# Side-chain changes in a minibinder against a Eubacteriales nucleotidyltransferase

The target is a predicted nucleotidyltransferase from Eubacteriales.

Target sequence: MGKEGLLEKLDEFLDQINQQYPIEFAYLFGSFATEKYNKESDIDIAIMFQEKYESKREVIIKGNIIDMGMKYFQRKLDVISLNSATPLLKYEVVRKGILLKESKRRAEFESLALREYFDFRYYAEAYNKAMIEAIKKEI

Starting binder sequence: GREELIQLFKDALNWILERAGEKAVRAFIYGVKSYVRYGSLVELSKDEQVDILMYVIKEAGLNPEDYRDMIIEILNQ

Here is the predicted structure of the unmutated complex.
């Protein structure tokens, strides 16, 4: 199945998912988004749900979507929730992902995800520099 | 940590068993796999994931040996 055929089926699949688990926006990410895929590559979908679910429900919801998707695409599929993703994962999805579903809230999400990631990276780098300089002064 | 992760999986499995019965165990296993890969800060080997899933299924009152092959199949995808 070519990439454009995949994107068309993903749109249809997400419409089906949306009936049960309302979607705010969604991305294709991973190997298919970066064109580093082969015949055995997984389909990786990142979803921002309109509702923030409790963690135990989110585990099940992702599992249900994965199970449905594997039957629908006849290919390995994984799903992540952007509602609970780490800053690094959100950054990777925003940077490298292909938009599958749009909403007016996506732009604000992307801005926040970038800010959170760079704030974290700046703070971690500043801490590492201070620790290295402290070690040097002890010599 | 690990104990909190196990409790989350117990809560999730019990929740779905009450609503959908044993037919939902496959979806539960997929959800755990995805959570460990992307959502958990606790790194778990495949063997540890198998052990935890077997344990959680047993704690839910099911026979974990009925699900061992399914767990291995899903985790190896």
């Amino acid at each position: 199945m070519g990439k454009e055929g995949l994107l068309e089926k993903l749109d249809e699949f997400l419409d089906q998912i949306n009936q049960q688990y309302p979607i705010e926006f969604a991305y294709l990410f991973g190997s298919f988004a970066t064109e580093k895929y082969n015949k055995e590559s997984d389909i990786d979908i990142a979803i921002m749900f309109q509702e923030k679910y409790e963690s135990k429900r989110e585990v099940i919801i992702k599992g249900n979507i994965i199970d449905m998707g594997m039957k629908y695409f006849q290919r390995k599929l994984d799903v992540i929730s952007l509602n609970s993703a780490t800053p690094l994962l959100k950054y990777e999805v925003v940077r490298k992902g292909i938009l599958l579903k749009e909403s007016k809230r996506r732009a604000e999400f992307e801005s926040l995800a970038l800010r959170e990631y760079f704030d974290f990276r700046y703070y971690a780098e500043a801490y590492n520099k201070a620790m290295i300089e402290a070690i040097k002064k002890e010599i | 940590g690990r104990e909190e992760l196990i409790q989350l999986f117990k809560d999730a499995l019990n929740w779905i068993l009450e609503r959908a019965g044993e037919k939902a165990v496959r979806a539960f296993i997929y959800g755990v796999k995805s959570y460990v890969r992307y959502g958990s800060l606790v790194e778990l080997s495949k063997d540890e994931q198998v052990d935890i899933l077997m344990y959680v299924i047993k704690e839910a009152g099911l026979n974990p040996e009925d699900y061992r092959d399914m767990i291995i199949e899903i985790l190896n995808q």

None of these binders has been made or assayed; all structures and outcomes are computed predictions.

1. Ala12Tyr puts a large aromatic ring on the binder's first helix, where alanine sits against target Lys56, Val59 and Ile60. The variant underperforms the starting design in silico. It has no reliable placement on the target, probably because a space suited to a methyl group cannot hold the ring.

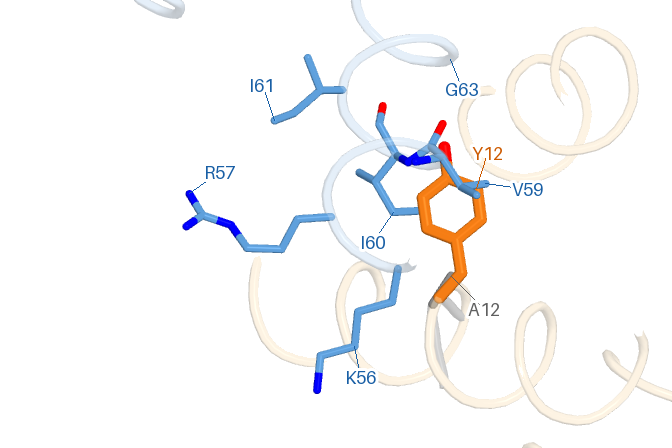
Ala12Tyr is overlaid on the earlier design's pose, with the old side chain gray, the new one orange, and target residues including Lys56, Val59 and Ile60 blue. Dashes in these pictures mark polar contacts in a single prediction; the text follows the consensus of the predictions, so the two can differ.

2. Tyr30Lys, on the binder's second helix, replaces a ring lying across target Gly63, Ile66, Asp67 and Met70. In silico, it underperforms the start, and the binding geometry is uncertain. Lysine could in principle pair with Asp67, but a slender, charged chain likely covers this largely nonpolar patch poorly.

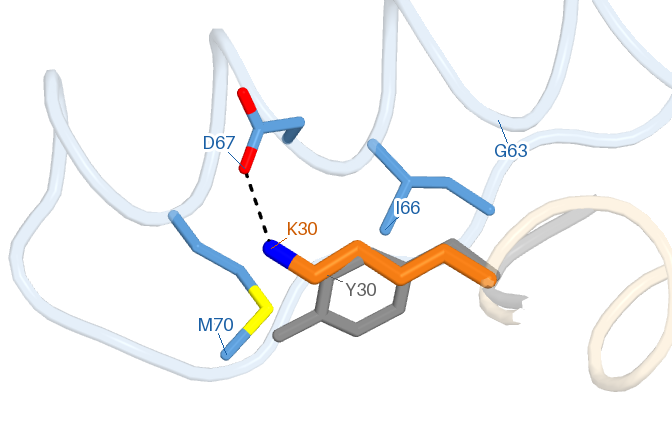
Tyr30Lys is shown with target Gly63, Ile66, Asp67 and Met70.

3. Phe28Val shrinks a second-helix residue that rests on target Ile60. This change underperforms the start in silico. No dependable complex emerges, though valine may simply be too short to reach the isoleucine.

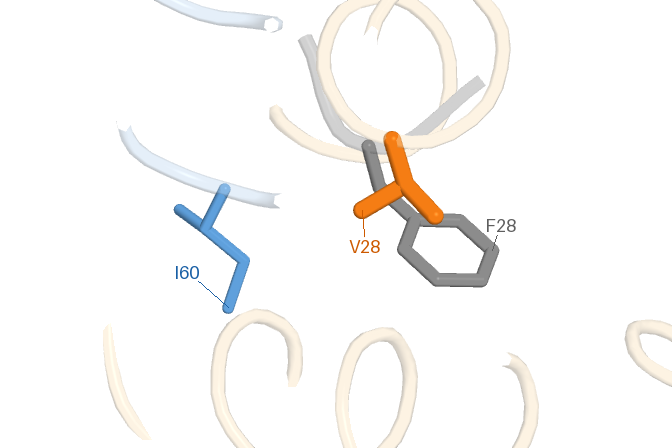
Phe28Val is shown beside target Ile60.

4. Leu8Trp enlarges a first-helix residue touching target Ser55, Lys56 and Val59. Compared with the start, the variant underperforms in silico. Its contacts cannot be assigned with confidence; the rigid indole plausibly needs more room than leucine occupies.

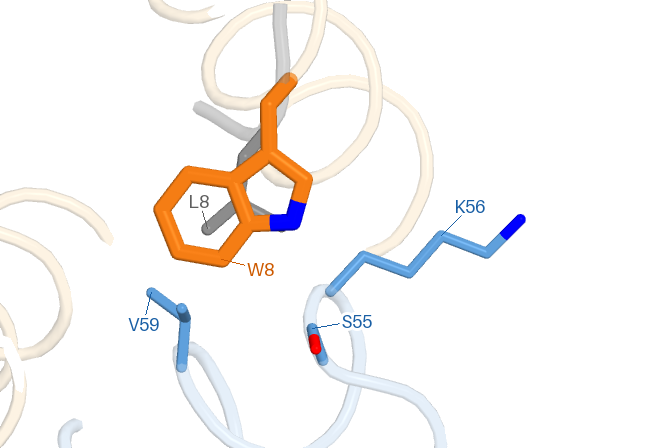
Leu8Trp is overlaid on the earlier pose near target Ser55, Lys56 and Val59.

5. Tyr30Arg offers a long, positively charged side chain to target Gly63, Ile66, Asp67 and Met70, which the tyrosine covers. Arginine underperforms the original residue in silico and leaves the binder's placement unsettled. As with lysine, a possible salt bridge seems a poor trade for the ring's packing.

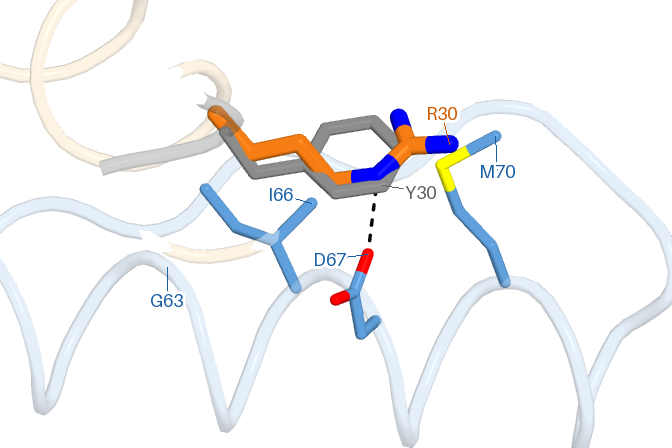
Tyr30Arg is shown with target Gly63, Ile66, Asp67 and Met70.

6. Tyr30Trp substitutes a larger aromatic group for the tyrosine on that same target patch, from Gly63 to Met70. The result underperforms the start in silico, with no trustworthy bound structure. Aromatic character alone appears insufficient, so tyrosine's size, shape or hydroxyl may matter.

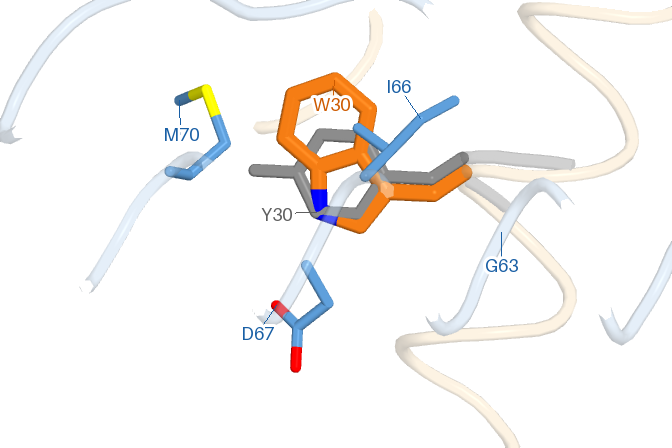
Tyr30Trp is shown with target Gly63, Ile66, Asp67 and Met70.

7. Tyr38Trp alters a second-helix residue that lies against target Phe29, Asp78, Ile80 and Leu89 and hydrogen-bonds to target Asp44. The variant outperforms the start in silico by a wide margin and becomes the best design so far. Tryptophan keeps those packing partners and hydrogen-bonds to Asp78 instead, while binder Trp15 gains contact with target Lys56. The broader ring probably covers the hydrophobic patch more fully while still offering a donor to an aspartate.

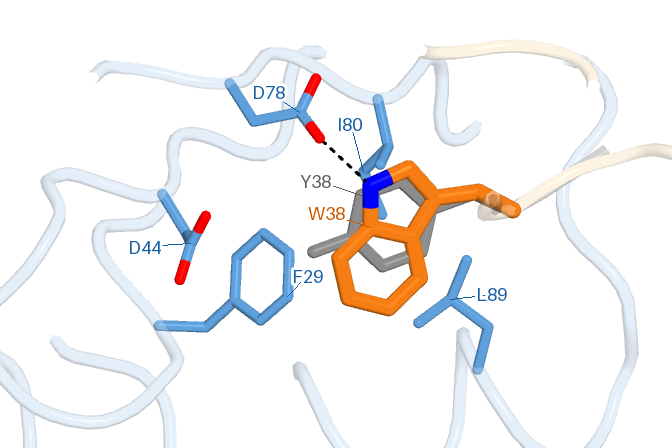
Tyr38Trp is shown among target Phe29, Asp44, Asp78, Ile80 and Leu89.

8. Val32Ala trims a second-helix residue that only grazes target Val59. In silico, this outperforms the best design so far, and it is carried forward alongside Trp38. Alanine also just brushes Val59, and the backbone of binder Gln77 gains a hydrogen bond to target Lys76. The local contacts do not explain the gain, although less bulk might let the helices settle differently.

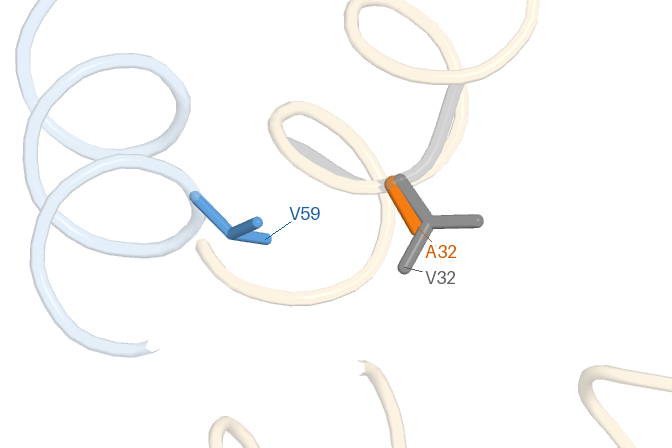
Val32Ala is shown near target Val59.

9. Phe28Val again removes the ring touching target Ile60, now in the binder carrying Val32Ala/Tyr38Trp. It greatly underperforms that design in silico. Valine loses Ile60 and makes only glancing contact with target Val59, supporting the idea that this position needs reach.

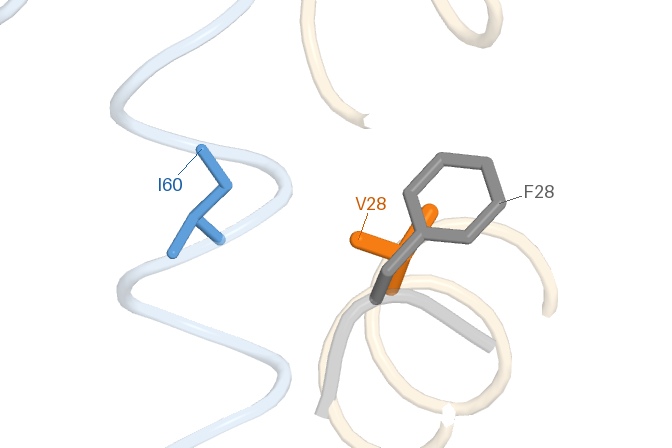
Phe28Val is shown beside target Ile60.

10. Phe28Tyr adds a hydroxyl to the same ring against target Ile60. The variant underperforms the best design so far by a large margin in silico. No reliable binding mode is found; burying a polar group without a hydrogen-bond partner is one possible cost.

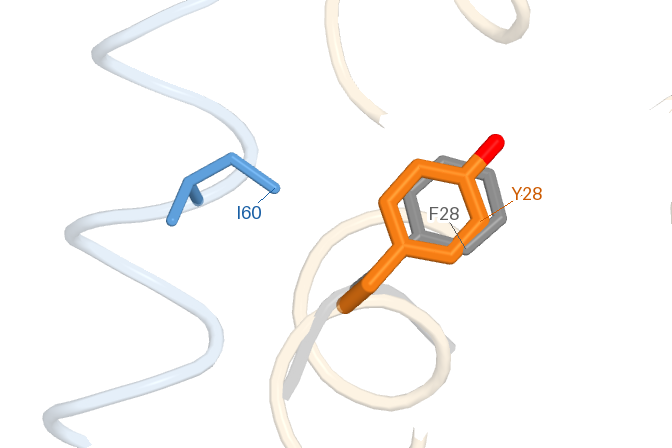
Phe28Tyr is overlaid on the earlier pose beside target Ile60.

11. Gly31Trp adds a bulky side chain where the binder's second helix skims target Val59 and Gly63. In silico, it severely underperforms the best design so far, and the complex is poorly defined. Glycine's sparse contacts need not signal an empty pocket, since the helices may pass too closely to admit an indole.

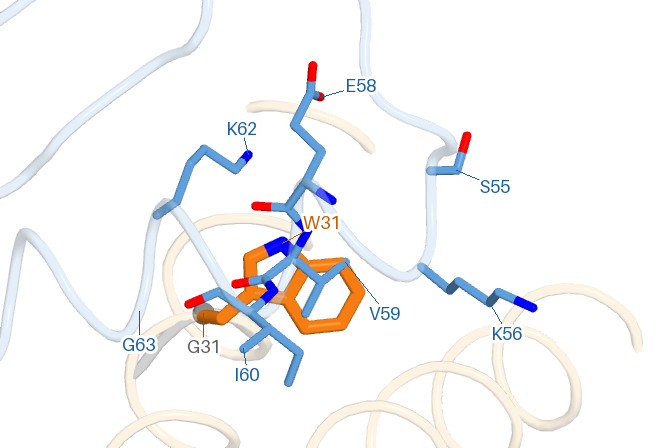
Gly31Trp is overlaid on the earlier pose among target residues including Val59, Lys62 and Gly63.

12. Ala27Leu lengthens a second-helix residue that meets target Asn64. Against the best design so far, it underperforms heavily in silico. The binder has no convincing placement, perhaps because leucine crowds the target helix and presses a nonpolar group against polar neighbors.

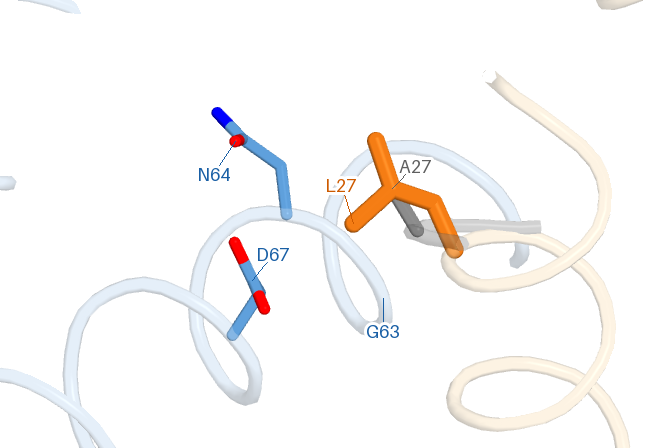
Ala27Leu is shown with target Gly63, Asn64 and Asp67.

13. Ala12Ile brings a branched hydrophobic side chain to the spot where alanine touches target Lys56, Val59 and Ile60. This variant greatly underperforms the best design so far in silico, and its docking is uncertain. Together with the tyrosine variant, it suggests a size limit that hydrophobicity cannot offset.

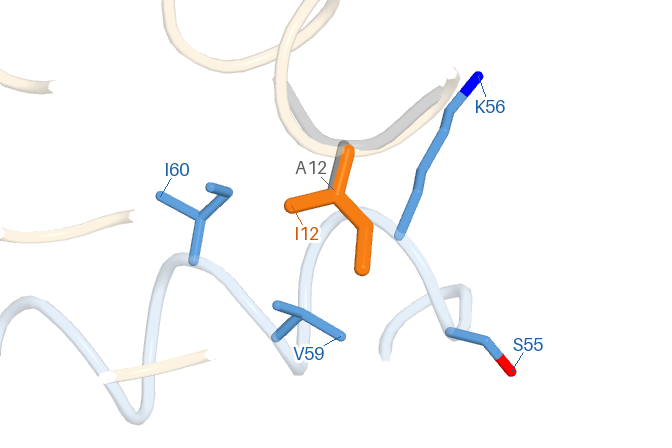
Ala12Ile is overlaid on the earlier pose near target Ser55, Lys56, Val59 and Ile60.

14. Ile16Gly removes a first-helix side chain that leans on target Ile60. The change far outperforms the best design so far in silico and is kept. Glycine hardly reaches Ile60; elsewhere, binder Ala27 gains contact with target Gly63, and binder Trp38 stops packing against target Asp78 but retains its hydrogen bond. Glycine usually destabilizes helices, so the gain may reflect relief of crowding around Ile60 that outweighs this cost.

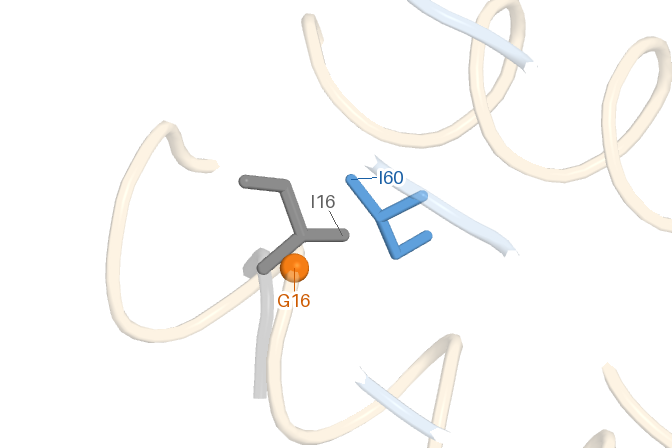
Ile16Gly is shown beside target Ile60.

15. Phe28Trp expands the ring that contacts target Ile60. In silico, the variant underperforms the best design so far, which now includes Gly16. Tryptophan still meets Ile60, so the contacts alone do not explain the drop. Its extra width or polar ring nitrogen may fit less well.

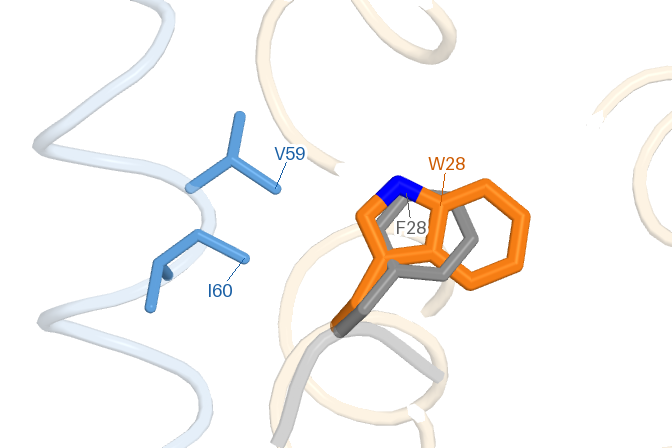
Phe28Trp is shown with target Val59 and Ile60.

16. Leu8Gln puts a polar amide in place of the leucine against target Ser55, Lys56 and Val59. It strongly underperforms the best design so far in silico. Glutamine keeps Ser55 and Val59 but loses Lys56. Binder Phe28 and Tyr35 pick up target Val59, while binder Ser34 trades its hydrogen bonds with target Asp78 and the Val79 backbone for one with Lys62. Losing leucine's nonpolar fit seems to shift the wider interface.

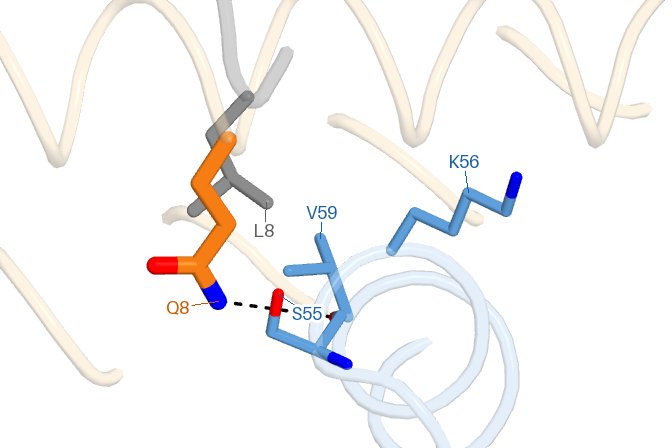
Leu8Gln is shown with target Ser55, Lys56 and Val59.

17. Arg37Lys changes the positive group on a second-helix residue that forms salt bridges with target Asp44 and Asp78. The variant roughly matches the best design so far in silico, and arginine stays. Lysine loses both bridges and only brushes Asp78, suggesting that they add little to predicted binding or that a nearby positive charge suffices.

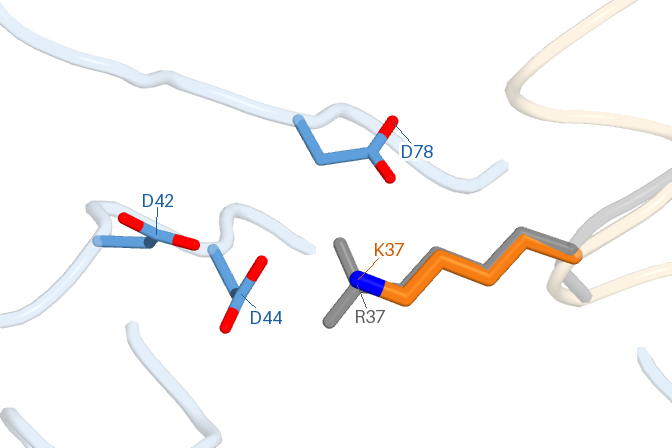
Arg37Lys is shown with target Asp42, Asp44 and Asp78.

The best design overall carries Ile16Gly/Val32Ala/Tyr38Trp. It far outperforms the start in silico, and its interface is predicted with confidence.

Final binder sequence: GREELIQLFKDALNWGLERAGEKAVRAFIYGAKSYVRWGSLVELSKDEQVDILMYVIKEAGLNPEDYRDMIIEILNQ

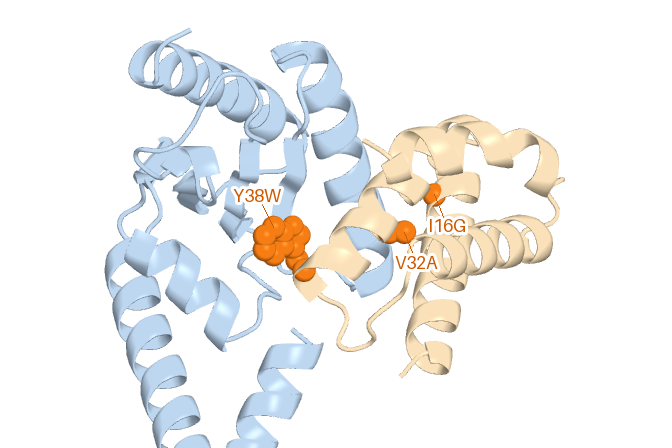
The final complex is shown with the target pale blue, the binder pale orange, and side chains that differ from the start as orange spheres.

Against this target, the predictions favor a close fit along the helix running from Ser55 to Met70. On the binder, that means leucine at 8, alanine at 12 and 27, phenylalanine at 28 against target Ile60, and tyrosine at 30 across target Gly63, Ile66, Asp67 and Met70. Binder Asp11, Trp15 and Arg26 also touch this helix, but their preferences are untested. Small residues are favored where contact is faint: glycine at 16 and 31, and alanine at 32.

Toward the target's strands, the predictions favor tryptophan at binder position 38, covering target Phe29, Ile80 and Leu89 and hydrogen-bonding to Asp78. Binder Ser34, never varied, bonds to target Asp78 and the Val79 backbone, while binder position 37 accepts arginine or lysine about equally. For predicted binding, the changes to avoid are added bulk at binder positions 8, 12, 27 and 31, a polar amide at 8, a shorter, larger or more polar residue at 28, and a positive charge or larger ring at 30.